# Reading a minibinder's interface with a bacterial DUF3806 domain-containing protein

Target sequence: MSYTQENFQEWIFYIGDKMDSFTEDFAHENNLILDYSIQSLDDIEKWIIKKYKDEDELIEDHKILDLLTIYIGETLRKHIGGKWAMDTENEDNAFYMMPVLTSPDFKGVKYKSPMTYATASIDRQQGNYISTILKNNMNDMSIPIKES

Starting binder sequence: MEEIIKEKRKRFRKLLERLAETGSKDGLKELIEAFQALGLSIPIIDEAFDEQVSTLYWLGKKLPLEDLEKIIKKLEKIVEKEEKKQQ

Structure prediction before any mutation:
């Protein structure tokens, strides 16, 4: 248990460094503006849909999926709050061993799963699936949406 | 076995997308109940349609083949029923 929890704490510890590189180097290389805005979620989703044929290709790209998970999650945190958590004990939990966001203030789904938003966006082919999830959460929590 | 489960996962994803396109909260709830019957801990929340769809796509990849086949049979019936409501 402690070494599993230690691995999750290490994952959290490197979020800042990973996002510095992702929002600068990766974004520049891919002509993206990753500024944690709602629009950036559409831009990154469209990039995912163009880059990968199916969700299996994205899942096999472990490093990019990790970065996408963090970016989407950090974007959610900036708009609706929350903290990263991981269930390392209950194998029957849908999100067992998956980083999720949780907050006592969340309405509806209490555990937000950015990784599944990224992978499902390929199956959904909407281009605004991830931002729709965020906007619905903001509406449910009575947080004003600034569309720009 | 690996080829068979790969084909079943593709079938599941296609059926789940058909269900999601109907927008049916009742259909989605019925599918969640089928996953719960297999022992998975998933809350049913009426106002979280897209979030629950993303969770179900993920859960389809976690199932062993025999459970996946059970879910596909159930999902085929759900989709057929919900699509008939659209006609």

The site on this DUF3806 domain-containing protein combines helices, which carry E55, D56, D123, R124 and Y129, with loops around F95 and V109. The 87-residue binder meets it through helix 1, helix 3 and a loop.

All structures and outcomes here are computed predictions, not measurements. Each round mutates the working design, the best so far, and is judged against it.

## The helical face

Round 1 tries E17S and E51L. Binder E17 forms a salt bridge with target R124, while E51 pairs with target K112, hydrogen-bonds to N137 and rests against V109, Y117 and I133. What outcome would you anticipate?

Result: A large predicted decline. The variant cannot be placed reliably on the target. Lost charge pairing is a plausible cause, though this round cannot separate the mutations.

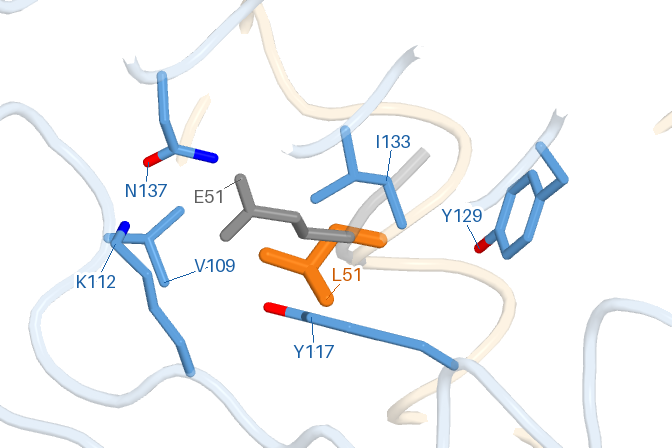
E51L, with the old side chain gray, the new one orange, and target residues including K112, Y117 and N137 blue. The close-ups each come from a single predicted structure, whose polar contacts are dashed; the description keeps to bonds found in a majority of the models.

Round 2 tries T55K and D67E. Binder T55 lies against target F95, and D67, in helix 4, has no lasting contact. Is the predicted binder better, worse or equivalent?

Result: Far worse, with no dependable binding arrangement. A long, charged lysine may suit the aromatic F95 poorly, but a role for D67E is not excluded.

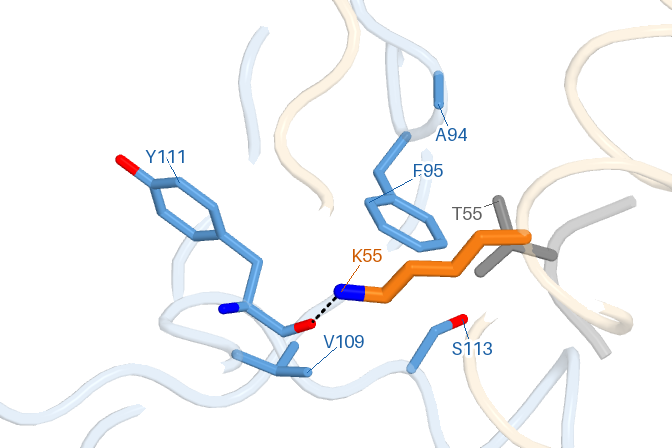
T55K beside target A94, F95 and Y111.

Round 3 tries E17R and W58T. Binder E17 pairs with target R124, and W58 covers target M98, M115 and T116. With only these differences, would predicted binding remain the same?

Result: No, it would fall sharply, and no clear placement emerges. Arginine could repel target R124, and threonine could leave the methionines uncovered.

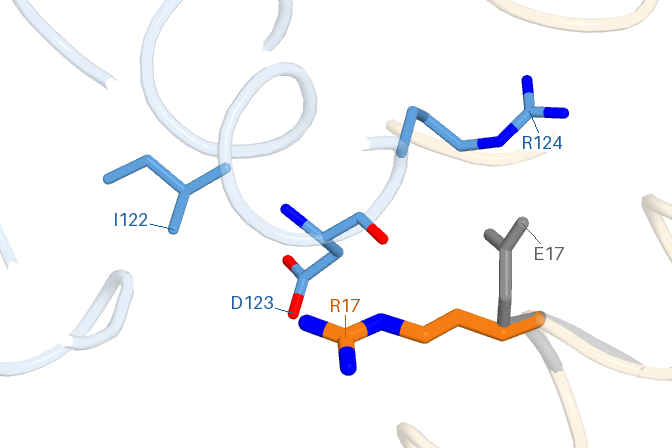
E17R near target D123 and R124, with the variant laid onto the earlier pose.

Round 4 tries K61R. Binder K61, in helix 3, touches target I59 and forms a salt bridge with E55. How does the mutation affect modelled recognition?

Result: Recognition improves greatly, and K61R joins the working design. R61 keeps the salt bridge and the I59 contact and also pairs with target D56, while binder S54 loses a backbone hydrogen bond to target Y129. Arginine's broad tip may span this acidic patch better than lysine's.

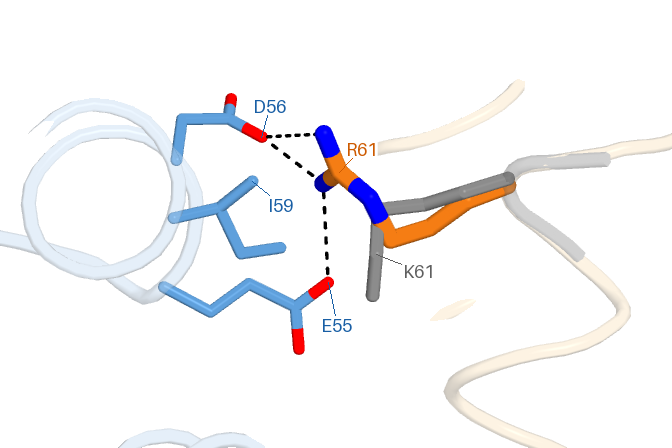
K61R beside target E55, D56 and I59.

Round 5 tries D50Y. Binder D50 pairs with target R124, makes a backbone hydrogen bond to Y129, and sits against Y129 and I133. Claim: predicted binding is about equal. True or false?

Result: False; it is far worse, and the binder's position becomes uncertain. Tyrosine removes the charge facing target R124 and may be too bulky here.

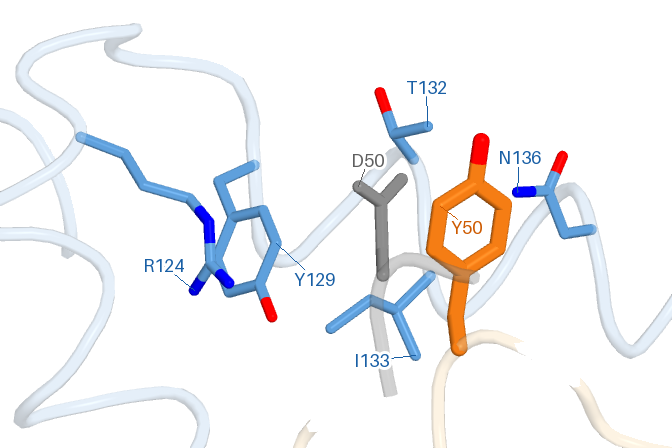
D50Y among target R124, Y129 and I133.

Round 6 tries E51L alone, replacing the glutamate that reaches target K112 and N137 past V109, Y117 and I133. What would you expect for binding?

Result: A steep predicted decline, with no convincing complex, so this mutation is harmful even without E17S. Leucine might suit the hydrophobic neighbours, but it cannot supply the salt bridge or hydrogen bond, which probably explains the loss.

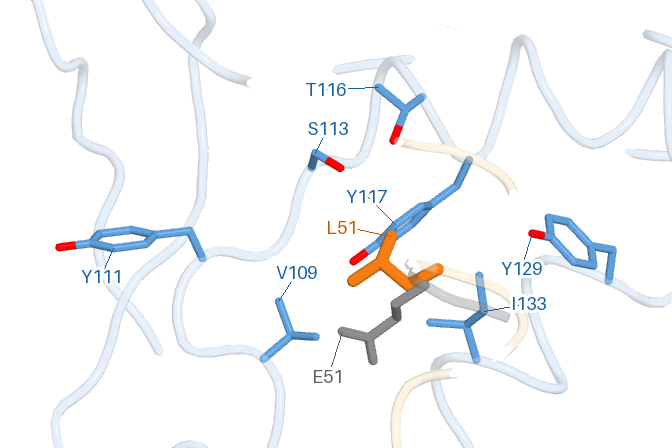
E51L near target V109, Y117 and I133, with the variant laid onto the earlier pose.

Round 7 tries R13K and R61W. Binder R13, in helix 1, touches target E55 and pairs with D56 and D123. Binder R61 pairs with target E55 and D56 and touches I59. Do you predict a better, worse or equivalent binder?

Result: Much worse. K13 forms salt bridges with target E55 and D123, and W61 hydrogen-bonds to D56 while staying against I59. Target D56 is left without either salt bridge, which may matter, but neither mutation can be blamed alone.

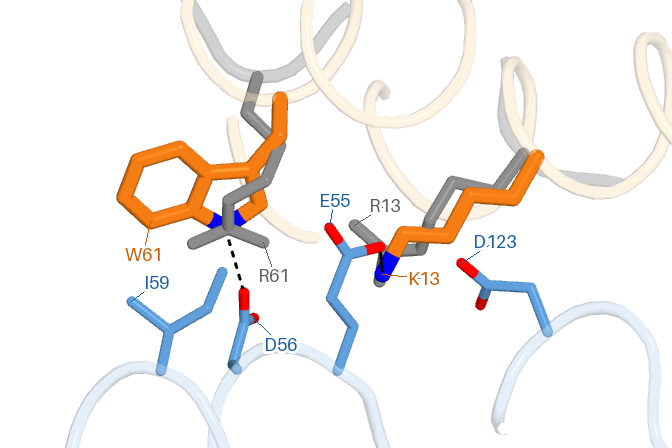
R13K and R61W facing target E55, D56, I59 and D123.

## The binder loop and its neighbours

Round 8 tries I45S and Y57L. Binder I45, in the loop, touches target G108 and V109, and Y57 lies on target D123 and R124. Would predicted binding stay the same?

Result: Yes, roughly, and neither mutation is kept. S45 touches target G108, and L57 meets A120 and D123. Binder Q52 gains contact with target V109, while R61 loses its salt bridge to target E55. Gains and losses may balance.

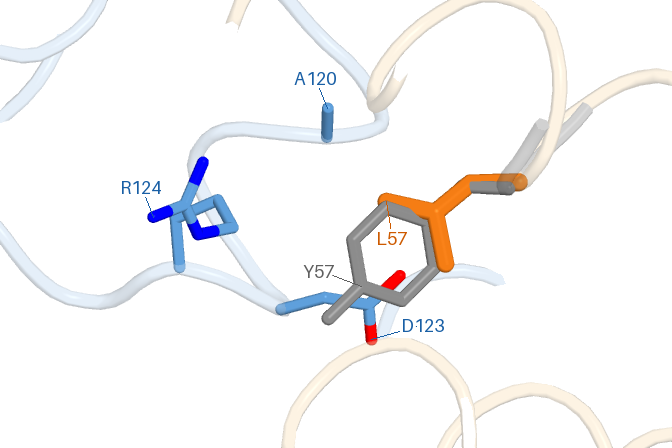
Y57L beside target A120, D123 and R124.

Round 9 tries S41F. The backbone of binder S41 hydrogen-bonds to that of target D92. What happens to modelled recognition?

Result: It looks essentially unchanged, and S41 stays. F41 keeps that bond and adds another to the backbone of target A94. A main-chain contact plausibly depends little on side-chain size.

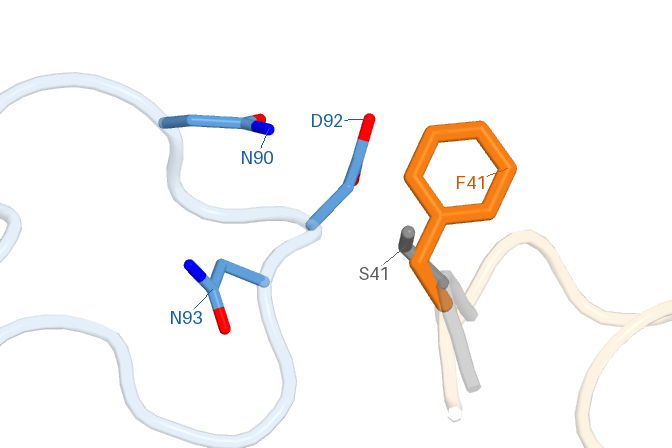
S41F beside target N90, D92 and N93.

## The contacts of helices 1 and 3

Round 10 tries Q52Y. Binder Q52 only grazes target V109. Claim: the variant and the working design are predicted to bind about equally. True or false?

Result: False; the variant fares far worse and finds no reliable position. The ring may crowd the target loop, but the slight original contact does not explain so large a loss.

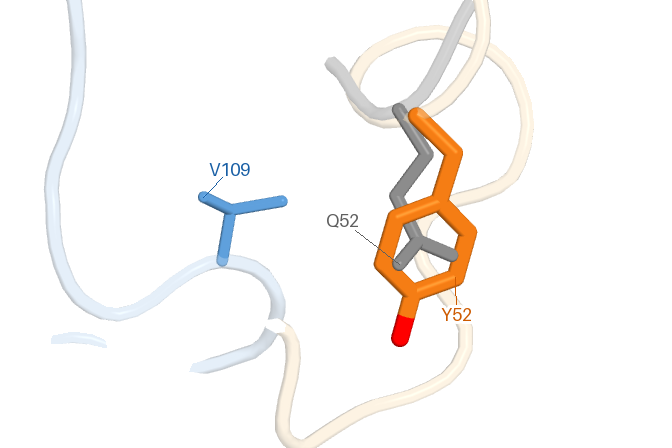
Q52Y next to target V109.

Round 11 tries R13N and A20Q. Binder R13 bridges target D56 and D123, while A20 just brushes target R124. What do you anticipate for binding?

Result: A large predicted drop. N13 makes only a hydrogen bond to target D123. Q20 hydrogen-bonds to target R124, which loses its salt bridge with binder E17. Trading charge pairs for neutral hydrogen bonds may be costly at either spot.

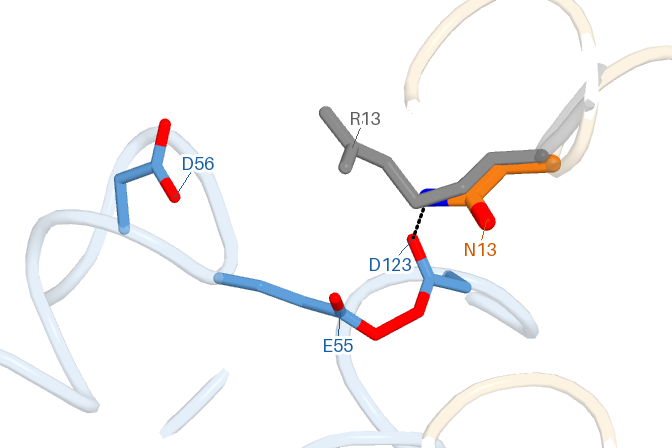
R13N facing target E55, D56 and D123.

Round 12 tries W58Q and L59F. Binder W58 rests on target M98, M115 and T116, and L59 on target A94. Is the modelled binder better, worse or equivalent?

Result: Far worse. The binder sits differently, and neither new residue holds a steady contact. The original hydrophobic pair probably helps seat helix 3.

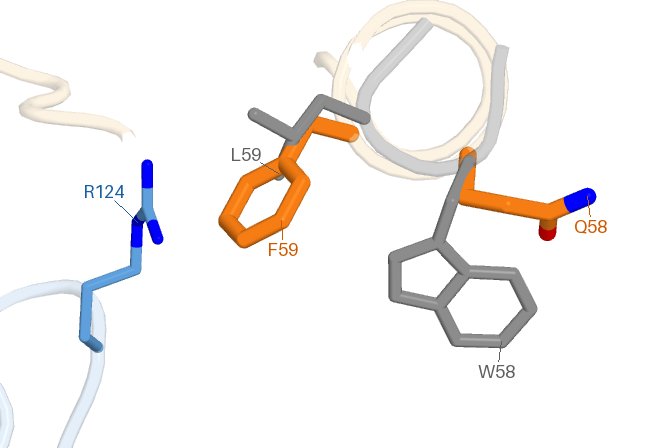
W58Q and L59F with target R124, the old binder laid onto the new pose.

Round 13 tries D50N and S54P. Binder D50 pairs with target R124, while S54 touches target T116 and Y117 and hydrogen-bonds to Y129. Would predicted binding hold steady?

Result: No, it would decrease greatly, leaving no trustworthy placement. Asparagine lacks the charge, and proline loses the hydroxyl and may distort helix 3. Either could be responsible.

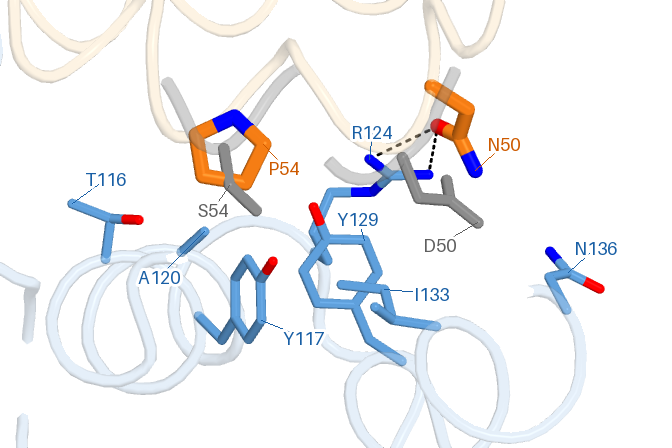
S54P and D50N among target T116, Y117, R124 and Y129.

## The binder loop and the far end of helix 3

Round 14 tries L40F and R61H. Binder L40 lightly touches target D92, and R61 pairs with target E55 and D56 beside I59. How does predicted recognition respond?

Result: It improves, and both mutations enter the working design. F40 still only skims target D92, and H61 touches I59 without the salt bridges. Binder K6 gains a salt bridge to target E60, and Y57 reaches target A120. A subtle reseating may help, but the mutated residues' own contacts do not explain the gain.

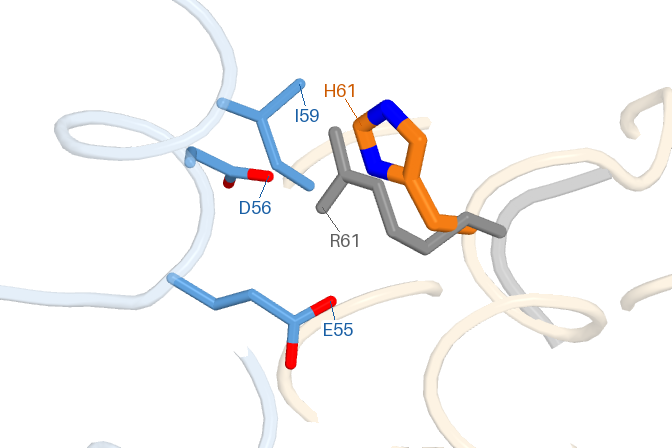
R61H beside target E55, D56 and I59.

Round 15 tries S41E and Y57I. Binder S41 bonds to the backbone of target D92, and Y57 spans target A120, D123 and R124. Claim: predicted binding is about equal. True or false?

Result: False; it is much worse. E41 keeps the backbone bond and hydrogen-bonds to target N90, but brings negative charge close to D92. I57 touches only target A120. Repulsion, lost packing or both may be at work.

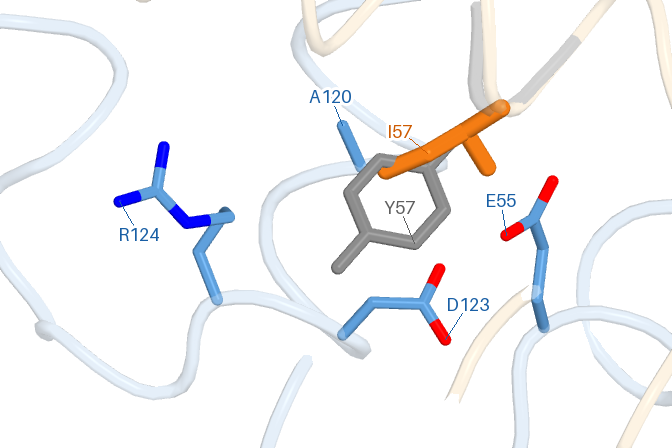
Y57I near target A120, D123 and R124.

Round 16 tries P43E and I45S. Binder P43 has no lasting contact, and I45 lies against target G108 and V109. What outcome would you expect?

Result: A predicted improvement, and both mutations are kept. E43 lies along target V109 and K110 and hydrogen-bonds to the backbone of K110 and Y111, while S45 touches G108. Binder S41 gains a backbone bond to target A94, and H61 a hydrogen bond to target D56. E43 may secure the target loop, though it is never tested without I45S.

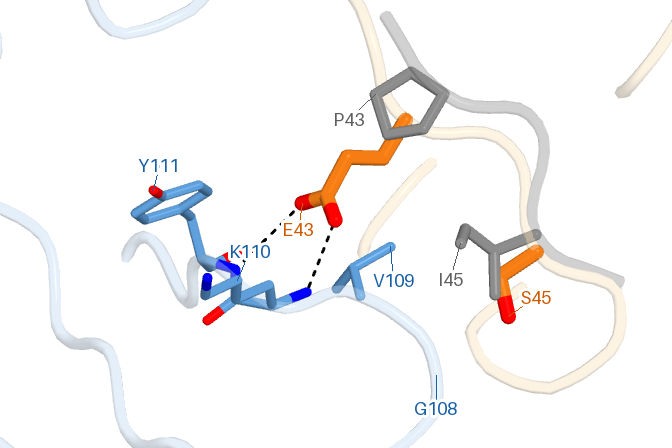
P43E and I45S along target G108, V109, K110 and Y111.

## The whole interface

The best design carries L40F, P43E, I45S and K61H (by way of R61), and its predicted binding ranks far above that of the start.

Its sequence: MEEIIKEKRKRFRKLLERLAETGSKDGLKELIEAFQALGFSIEISDEAFDEQVSTLYWLGHKLPLEDLEKIIKKLEKIVEKEEKKQQ

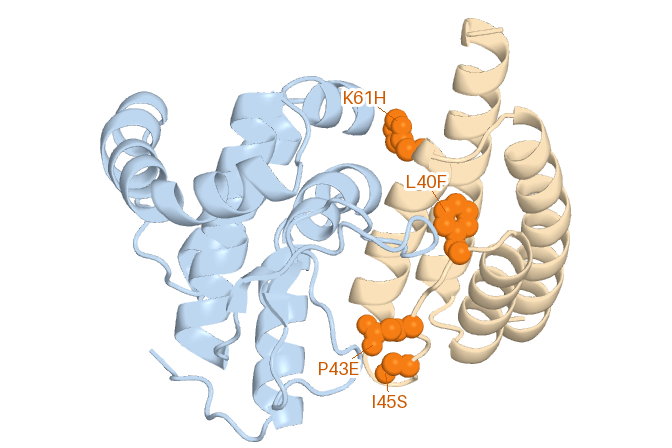
The final complex, with the target pale blue, the binder pale orange, and side chains that differ from the start as orange spheres.

The predictions favor a helix 3 with acidic D50 and E51 facing target R124 and K112, small polar residues at 54 and 55, and hydrophobic packing from Y57, W58 and L59. On helix 1, they favor arginine at 13 for target D56 and D123, and glutamate at 17 for target R124. At binder position 61, arginine outranks lysine, and histidine does well alongside F40. The binder loop appears to benefit from hydrogen bonds to the target's backbone, made by the main chain at 41 and glutamate at 43.

The clearest things to avoid are tyrosine at binder positions 50 or 52 and leucine at 51. With less certainty, since the mutations come in pairs, the predictions also disfavor shorter side chains at 13, negative charge at 41, proline at 54, lysine at 55 and smaller polar replacements for W58.